Student: The target is an acyl-coenzyme A thioesterase PaaI-like protein from Sphingobium.

Target sequence: MTIPADTGAMIADETTGWTLWDHGGSGEWPEQWPAVAWRPITQERIVCTLLPPAHAGNRLGYLHGGFLASYAETCLGLFSEAQPDGCGTVTVSLHLDYPAPARVGLALTGEAELLRETGRMQFVRLDLRQEGALVLTASGVLRKVPRASADKG

Starting minibinder: SQAEEIERYFAEAYRNIMELQGADLSPAERHELNSLAAQVAVLAEADDYDYIEERIREIIARLREMLQ

Here is the predicted structure of the unmutated complex.
Amino acid sequence: MTIPADTGAMIADETTGWTLWDHGGSGEWPEQWPAVAWRPITQERIVCTLLPPAHAGNRLGYLHGGFLASYAETCLGLFSEAQPDGCGTVTVSLHLDYPAPARVGLALTGEAELLRETGRMQFVRLDLRQEGALVLTASGVLRKVPRASADKG
Amino acid sequence: SQAEEIERYFAEAYRNIMELQGADLSPAERHELNSLAAQVAVLAEADDYDYIEERIREIIARLREMLQ
């Protein structure tokens, strides 16, 4: 395994049907995260999951809201980034609510939905859960950008 | 029960992953750890307890080796 990637490597696991999105060694913001695993349900719905890195939690083991926001944004970008010929994206807006606390030591699983796509824009939502409890809900608007000019969202 | 046993396996896997996250790993080892952590997260979404138990035990064995 050797490939440096500009936005992380996508590694499909044929036995489980999940794809691992690994930013390790990229020098990018999520490089210290475990890989984000994702799987399509439909063209407009994706499941994603991540075991949060320990440093994303405070001393009491609760995840920082900023980490949760970063993970949510990363997941919402998958509708474009996961396409074989997809574009990068830039976040235009992201609205978040934190209904319950989230913990280090539990998988953080999201179901994302592409609500509408225009020529340049994607309207998306995401719920994140731990053990069935809703810990974050998000809605967002992303602008698709050519990969040569994409600055990462 | 099997469910309780699986919970203990997940707890061990997470503890080992957290300890390794703080260790001085090579880039290749860090990549493997990130992959194992992702596999643990995927297993938490599965619903076949026999499959989960088999896979989580394999991952724990590898994590224990990395801790040595």
């Amino acid at each position: 395994m050797t490939i440096p990637a500009d936005t992380g490597a996508m590694i499909a696991d044929e036995t489980t049907g999940w794809t691992l999105w690994d930013h390790g060694g990229s020098g990018e913001w999520p490089e210290q995260w475990p890989a984000v695993a994702w799987r399509p349900i439909t063209q407009e719905r994706i499941v994603c999951t991540l075991l949060p890195p320990a440093h994303a939690g405070n001393r009491l083991g609760y995840l920082h809201g900023g980490f949760l926001a970063s993970y949510a944004e990363t997941c919402l970008g998958l509708f474009s980034e996961a396409q074989p010929d997809g574009c990068g994206t830039v976040t235009v807006s992201l609205h978040l609510d934190y209904p319950a606390p989230a913990r280090v030591g539990l998988a953080l699983t999201g179901e994302a939905e592409l609500l509408r796509e225009t020529g340049r824009m994607q309207f998306v939502r995401l719920d994140l859960r731990q053990e069935g409890a809703l810990v974050l809900t998000a809605s967002g608007v992303l602008r698709k950008v050519p990969r040569a000019s994409a600055d990462k969202g | 029960s099997q469910a309780e046993e699986i919970e203990r396996y997940f707890a061990e896997a997470y503890r080992n992953i957290m300890e390794l996250q703080g260790a001085d790993l090579s880039p290749a080892e860090r990549h493997e750890l990130n992959s194992l952590a992702a596999q643990v997260a995927v297993l938490a979404e599965a619903d076949d307890y026999d499959y989960i138990e088999e896979r989580i035990r394999e991952i724990i064995a590898r994590l224990r080796e990395m801790l040595q």

Tutor: All the structures and binding effects we discuss are computed predictions, not measurements.

Student: Briefly, what does the binder mutation Tyr14Glu do to predicted binding?

Tutor: It impairs it. Tyr14, in the binder's first helix, rests against target Leu51 and Gly105. With glutamate, the model finds no reliable placement for the binder. A negative charge is probably a poor substitute for an aromatic ring beside leucine. The starting design remains the incumbent, our best so far.

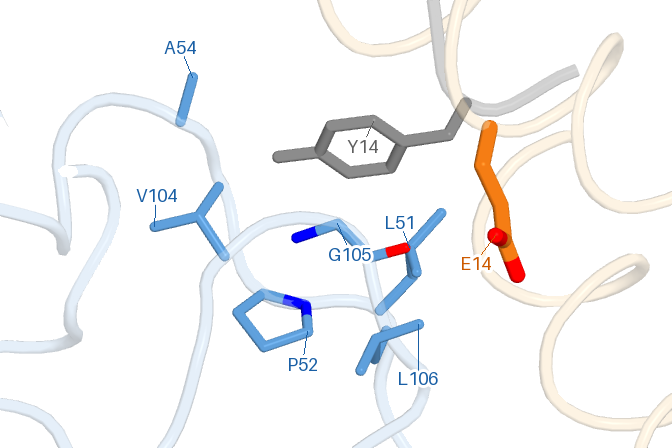
Tyr14Glu, with the old side chain gray, the new one orange and target residues, including Leu51 and Gly105, blue. Throughout, dashed lines are the polar contacts of just the one model drawn; the text follows the consensus of the predictions, so the two can differ.

Student: Is the predicted effect of Ala38Gly on affinity positive, negative or null?

Tutor: Positive. Ala38, in the second helix, presses against target Leu20 and Ala35, whereas glycine only grazes that area. Elsewhere, binder Tyr51 gains contact with target Thr16. Glycine usually costs a helix stability, but losing the methyl group may let this one sit closer. Gly38 joins the incumbent.

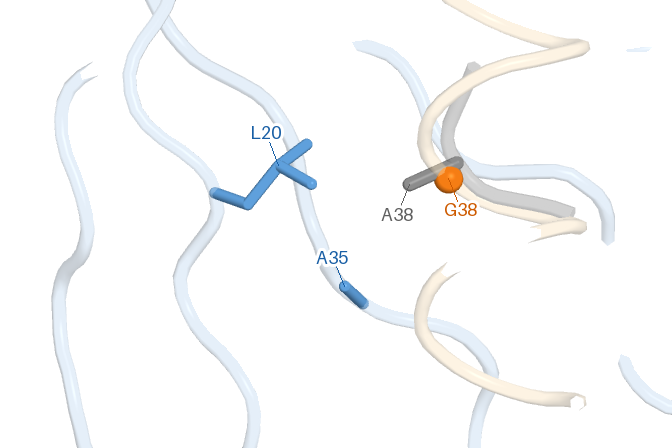
Ala38Gly beside target Leu20 and Ala35.

Student: In the model, do Gln21Leu and Ala37Lys together tighten or loosen the complex?

Tutor: They loosen it greatly, leaving no dependable docking arrangement. Binder Gln21 lies against target Pro53 and hydrogen-bonds to the backbone of Ala54, which leucine's side chain cannot do. Binder Ala37 touches target Pro34, where a long, charged lysine may not fit. Either could be responsible, and neither is kept.

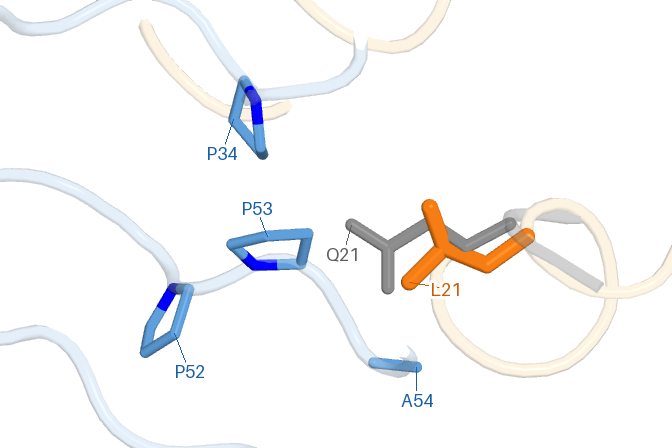
Gln21Leu near target Pro53 and Ala54, with the variant laid onto the earlier design's pose.

Student: What kind of hold on the target is Tyr14Met expected to give?

Tutor: A looser one, so tyrosine stays. Both side chains touch target Leu51, so the contacts alone do not explain it. Perhaps a flexible methionine covers that surface less well than a broad, rigid ring.

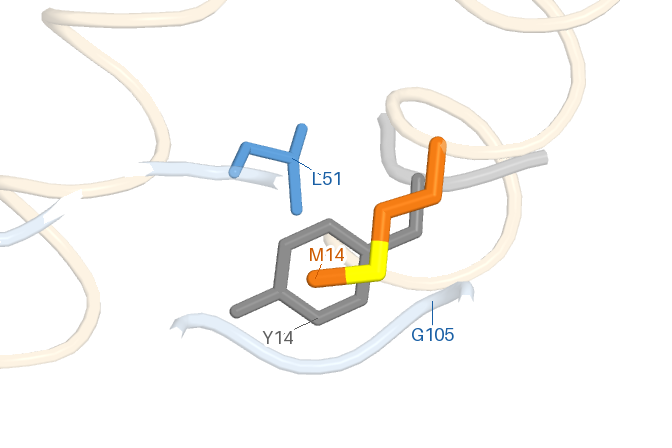
Tyr14Met beside target Leu51 and Gly105.

Student: Does Ala41Val make a better or a worse predicted binder?

Tutor: Neither; it stays comparable. In the second helix, Ala41 meets target Thr49 and Leu50, while valine meets Thr49 and Leu51. Binder Gln21 gains a hydrogen bond to the target's Pro52 backbone, but binder Glu45 loses its bond to target Thr109. Such exchanges may cancel out. The incumbent keeps alanine.

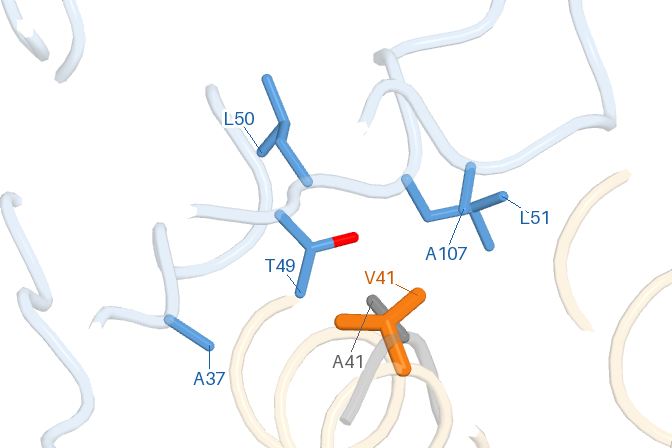
Ala41Val near target Thr49, Leu50 and Leu51.

Student: How does His31Arg affect modelled affinity?

Tutor: Affinity stays about flat. His31, early in the second helix, touches and hydrogen-bonds to target Asp22. Arginine might seem a natural partner for aspartate, yet it merely brushes Asp22, Gly24 and Gly25. That suggests the histidine's bond is dispensable, though His31 stays.

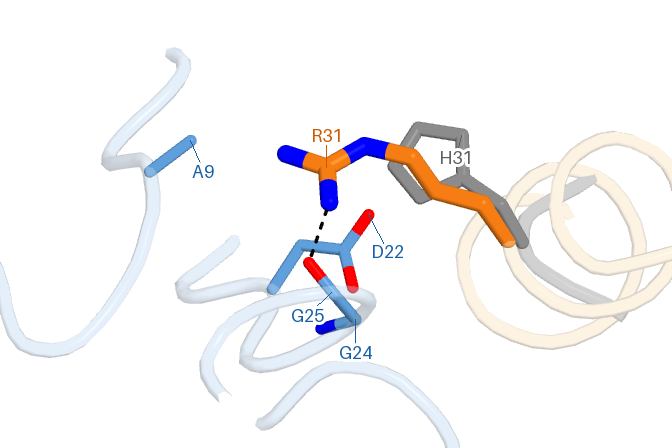
His31Arg near target Asp22, Gly24 and Gly25.

Student: Briefly, Met18Tyr with Ser35Ile, and predicted binding?

Tutor: The pair improves it. In the first helix, Met18 touches target Val104, while tyrosine leans on Ala54. In the second, Ser35 hardly reaches target Leu20 and Asp22, while isoleucine settles against both and against Ile11. Added nonpolar contact plausibly helps, but I cannot divide the credit between the mutations. Both enter the incumbent.

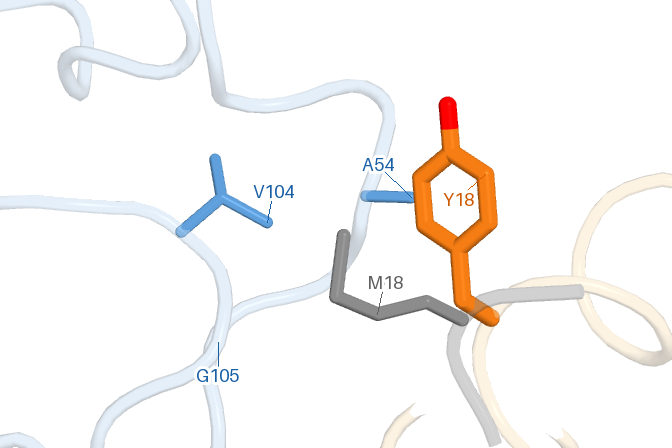
Met18Tyr near target Ala54, Val104 and Gly105.

Student: Is the computed effect of Glu45Leu positive, negative or null?

Tutor: Essentially null. Glu45, late in the second helix, lies against target Trp18, Thr49 and Thr109 and hydrogen-bonds to Thr109. Leucine keeps those neighbours without the bond. Filling the space seems to matter more than the charge. Glutamate is retained.

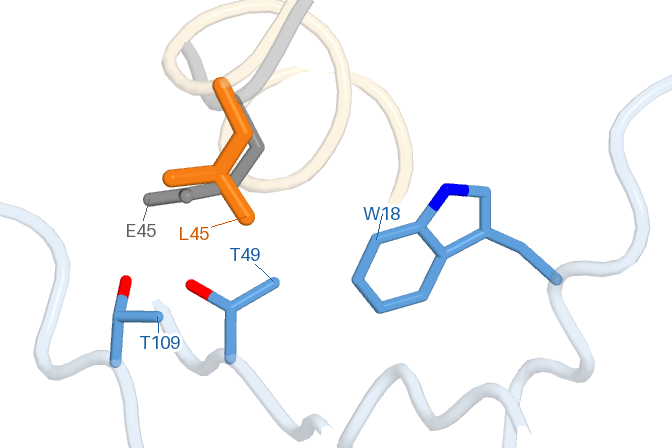
Glu45Leu among target Trp18, Thr49 and Thr109.

Student: Does Ala41Tyr tighten or loosen the modelled complex?

Tutor: It loosens it greatly. The ring meets target Leu51 and Ala107 instead of Thr49 and Leu50. Binder Ile35 loses target Leu20, and binder Glu45 loses Thr49 and its bond to Thr109. Since valine is tolerated here, tyrosine is probably too bulky and disturbs the helix's seating. Alanine stays.

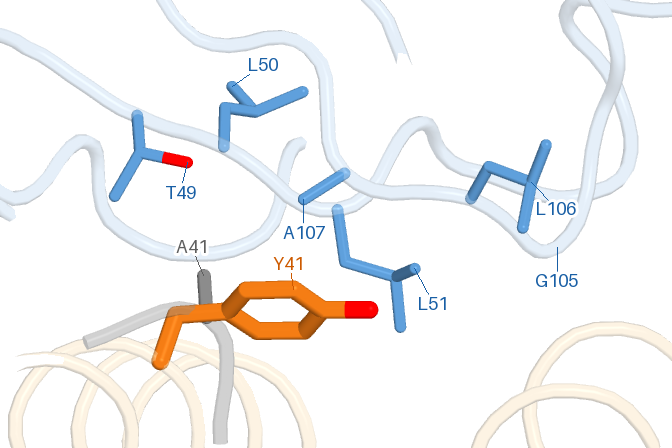
Ala41Tyr near target Thr49, Leu50, Leu51 and Ala107.

Student: What hold on the target is predicted for Tyr14Arg?

Tutor: A similar one. Arginine preserves the contacts with target Leu51 and Gly105 and adds a hydrogen bond to the Gly105 backbone. Its long stem and hydrogen-bonding tip may together make up for the ring, as glutamate and methionine apparently cannot. The incumbent keeps Tyr14.

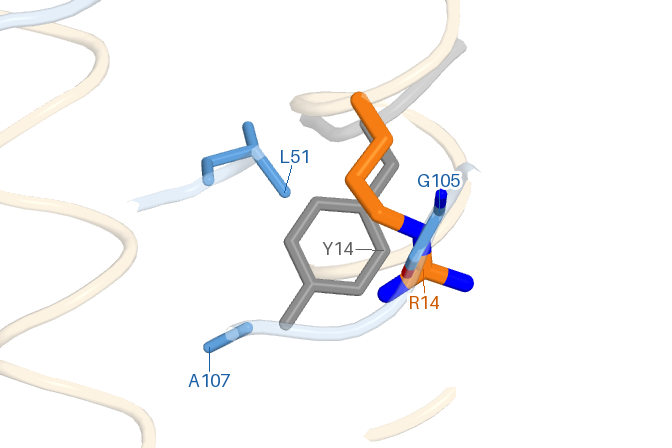
Tyr14Arg near target Leu51, Gly105 and Ala107.

Student: Do Gln21Asn and Gly38Leu together make a better or a worse binder in the model?

Tutor: A much worse one, with no trustworthy bound position. Asparagine is shorter than glutamine and may fall short of the target's Ala54 backbone. Leucine adds bulk where glycine skims target Leu20, Pro34, Ala35 and Ala37. Crowding would fit the preference for glycine over alanine, but this trial isolates neither mutation. Both are dropped.

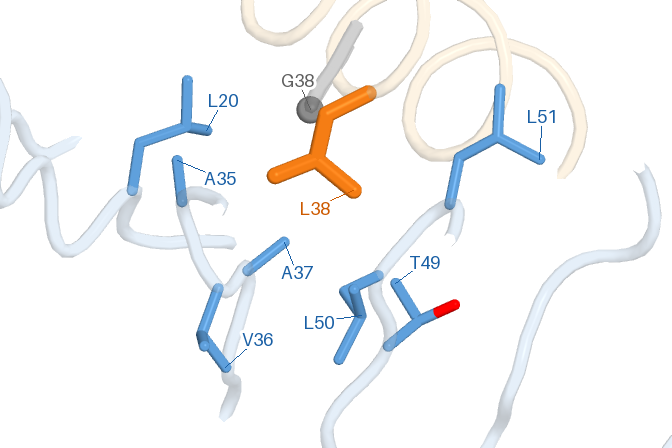
Gly38Leu near target Leu20, Ala35 and Ala37.

Student: What happens to predicted affinity with Tyr14His plus Asn34Val?

Tutor: It erodes, and the binder docks differently. Binder Asn34, in the second helix, hydrogen-bonds to target Asp22 and the backbones of Glu31 and Trp33. Valine instead sits against target Ala37, Thr49, Leu50 and Leu51. Binder position 14 leaves Leu51 and Gly105, its histidine bonding to target Glu131. Losing asparagine's polar anchoring could explain the shift, but histidine may contribute. Neither is kept.

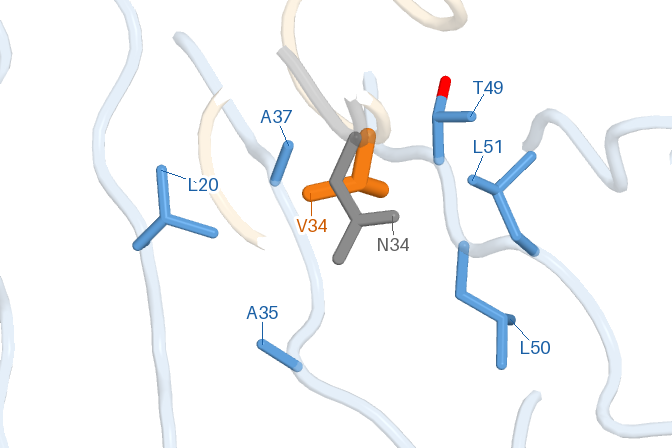
Asn34Val near target Ala37, Thr49, Leu50 and Leu51, with the old binder laid onto the new pose.

Student: Briefly, Ala46Leu and computed binding?

Tutor: It improves it greatly. Ala46, in the loop after the second helix, has no consistent target contact, but leucine reaches target Thr16. Binder Gln21 and Asn34 gain hydrogen bonds to the backbones of target Pro52 and Gln32, respectively, although some nonpolar contacts elsewhere lapse. The longer side chain probably extends the interface and adjusts how the binder sits. Leu46 joins the incumbent.

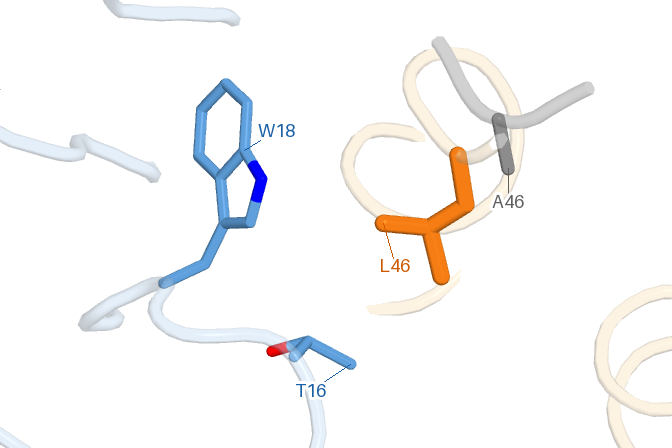
Ala46Leu beside target Thr16 and Trp18.

Student: Is Val40Arg predicted to be positive, negative or null for affinity?

Tutor: Strongly negative. Val40, in the second helix, nestles against target Leu51, which arginine scarcely contacts. The bonds just gained to target Pro52 and Gln32 disappear, as does binder Ala37's contact with Leu51. A long, charged side chain seems unable to replace that compact hydrophobic fit. Valine stays.

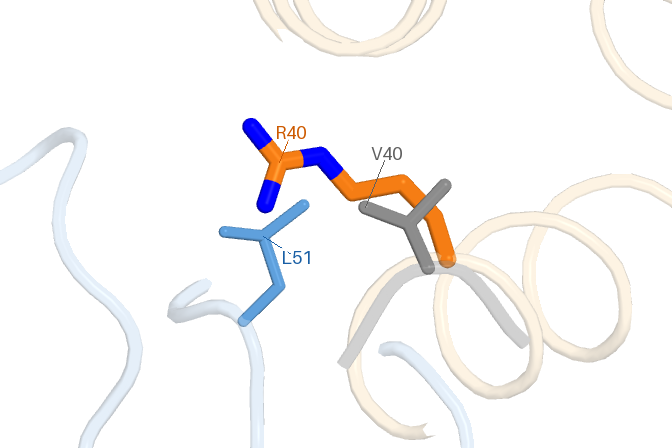
Val40Arg beside target Leu51.

Student: In the model, does Val40Glu tighten or loosen the complex?

Tutor: It loosens it greatly. Glutamate also makes only glancing contact with target Leu51, and the same supporting interactions vanish. With both charges faring so poorly, the likely cause is the loss of valine's nonpolar contact, whatever the sign of the charge. The incumbent is unchanged.

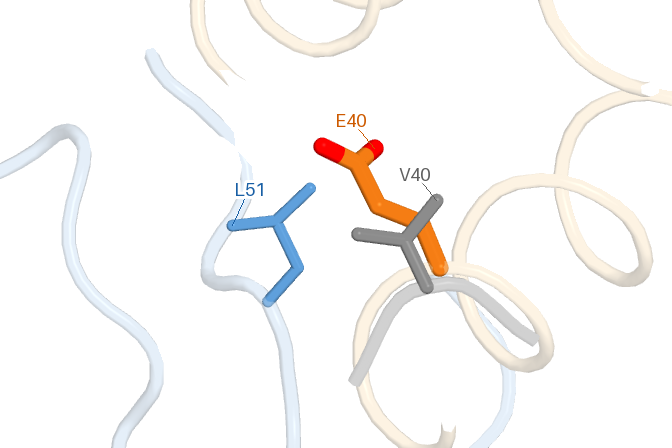
Val40Glu beside target Leu51.

Student: What hold is expected with Tyr51Leu in the binder?

Tutor: Much the same hold. This third-helix tyrosine covers target Thr15 and Thr16, while leucine keeps only Thr15. Binder Arg55 gains a salt bridge to target Asp13, but binder Val40 and Ala41 lose contact with target Leu51 and Thr49, respectively. Gains and losses may balance, and tyrosine is retained.

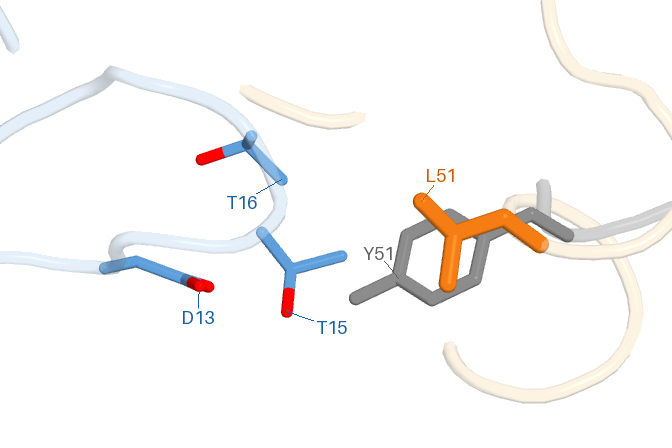
Tyr51Leu near target Asp13, Thr15 and Thr16.

Student: Does Ile35Tyr make a better or a worse predicted binder?

Tutor: A worse one. In the incumbent, Ile35 touches target Asp22, whereas tyrosine lies against Ile11 and Leu20. Those look like reasonable partners for a ring, so the contacts offer no clear explanation. Isoleucine stays.

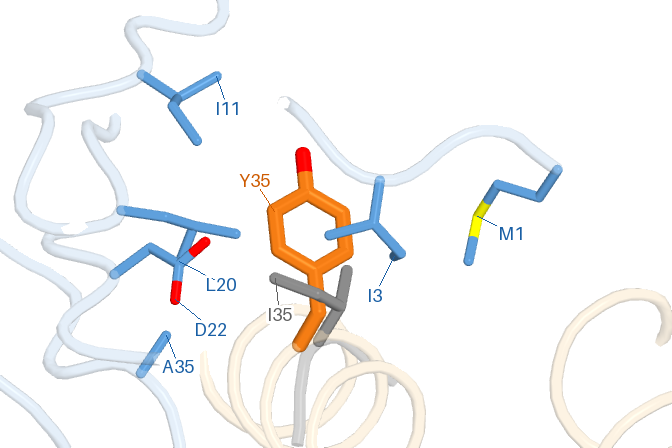
Ile35Tyr near target Ile11, Leu20 and Asp22.

Student: Which design is best overall?

Tutor: The incumbent carrying Met18Tyr, Ser35Ile, Ala38Gly and Ala46Leu. It is predicted to bind far better than the starting design, with a confidently modelled interface.

Final sequence: SQAEEIERYFAEAYRNIYELQGADLSPAERHELNILAGQVAVLAELDDYDYIEERIREIIARLREMLQ

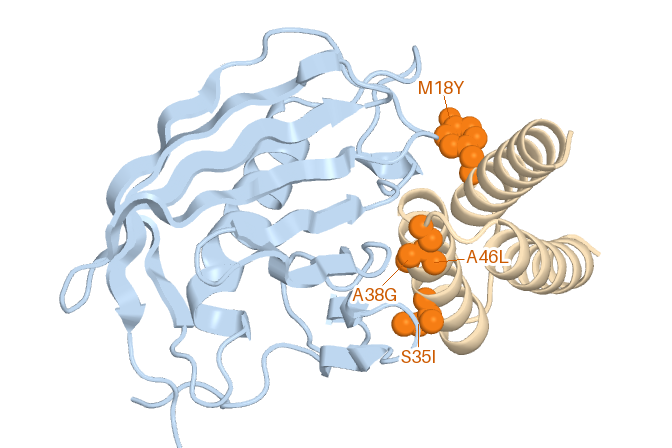
The whole final complex, with the target pale blue, the binder pale orange and the side chains that differ from the start as orange spheres.

Student: So what does this target want from a binder?

Tutor: The predictions favor a closely seated second helix, with glycine at binder position 38, alanine or valine at 41, and a compact hydrophobic valine at 40 against target Leu51. Just beyond it, they favor leucine at 46 reaching target Thr16. Tyrosine or arginine suits binder position 14, also beside Leu51, and Tyr18 with Ile35 is favored as a pair.

Binder Gln21 and Asn34 hydrogen-bond to the backbone of target loops and look worth preserving, although neither is mutated alone. Binder positions 31, 45 and 51 tolerate the substitutions tried.

The predictions argue against either charge at binder position 40, tyrosine at 35 or 41, glutamate or methionine at 14 and, less certainly, large side chains at 37 or 38.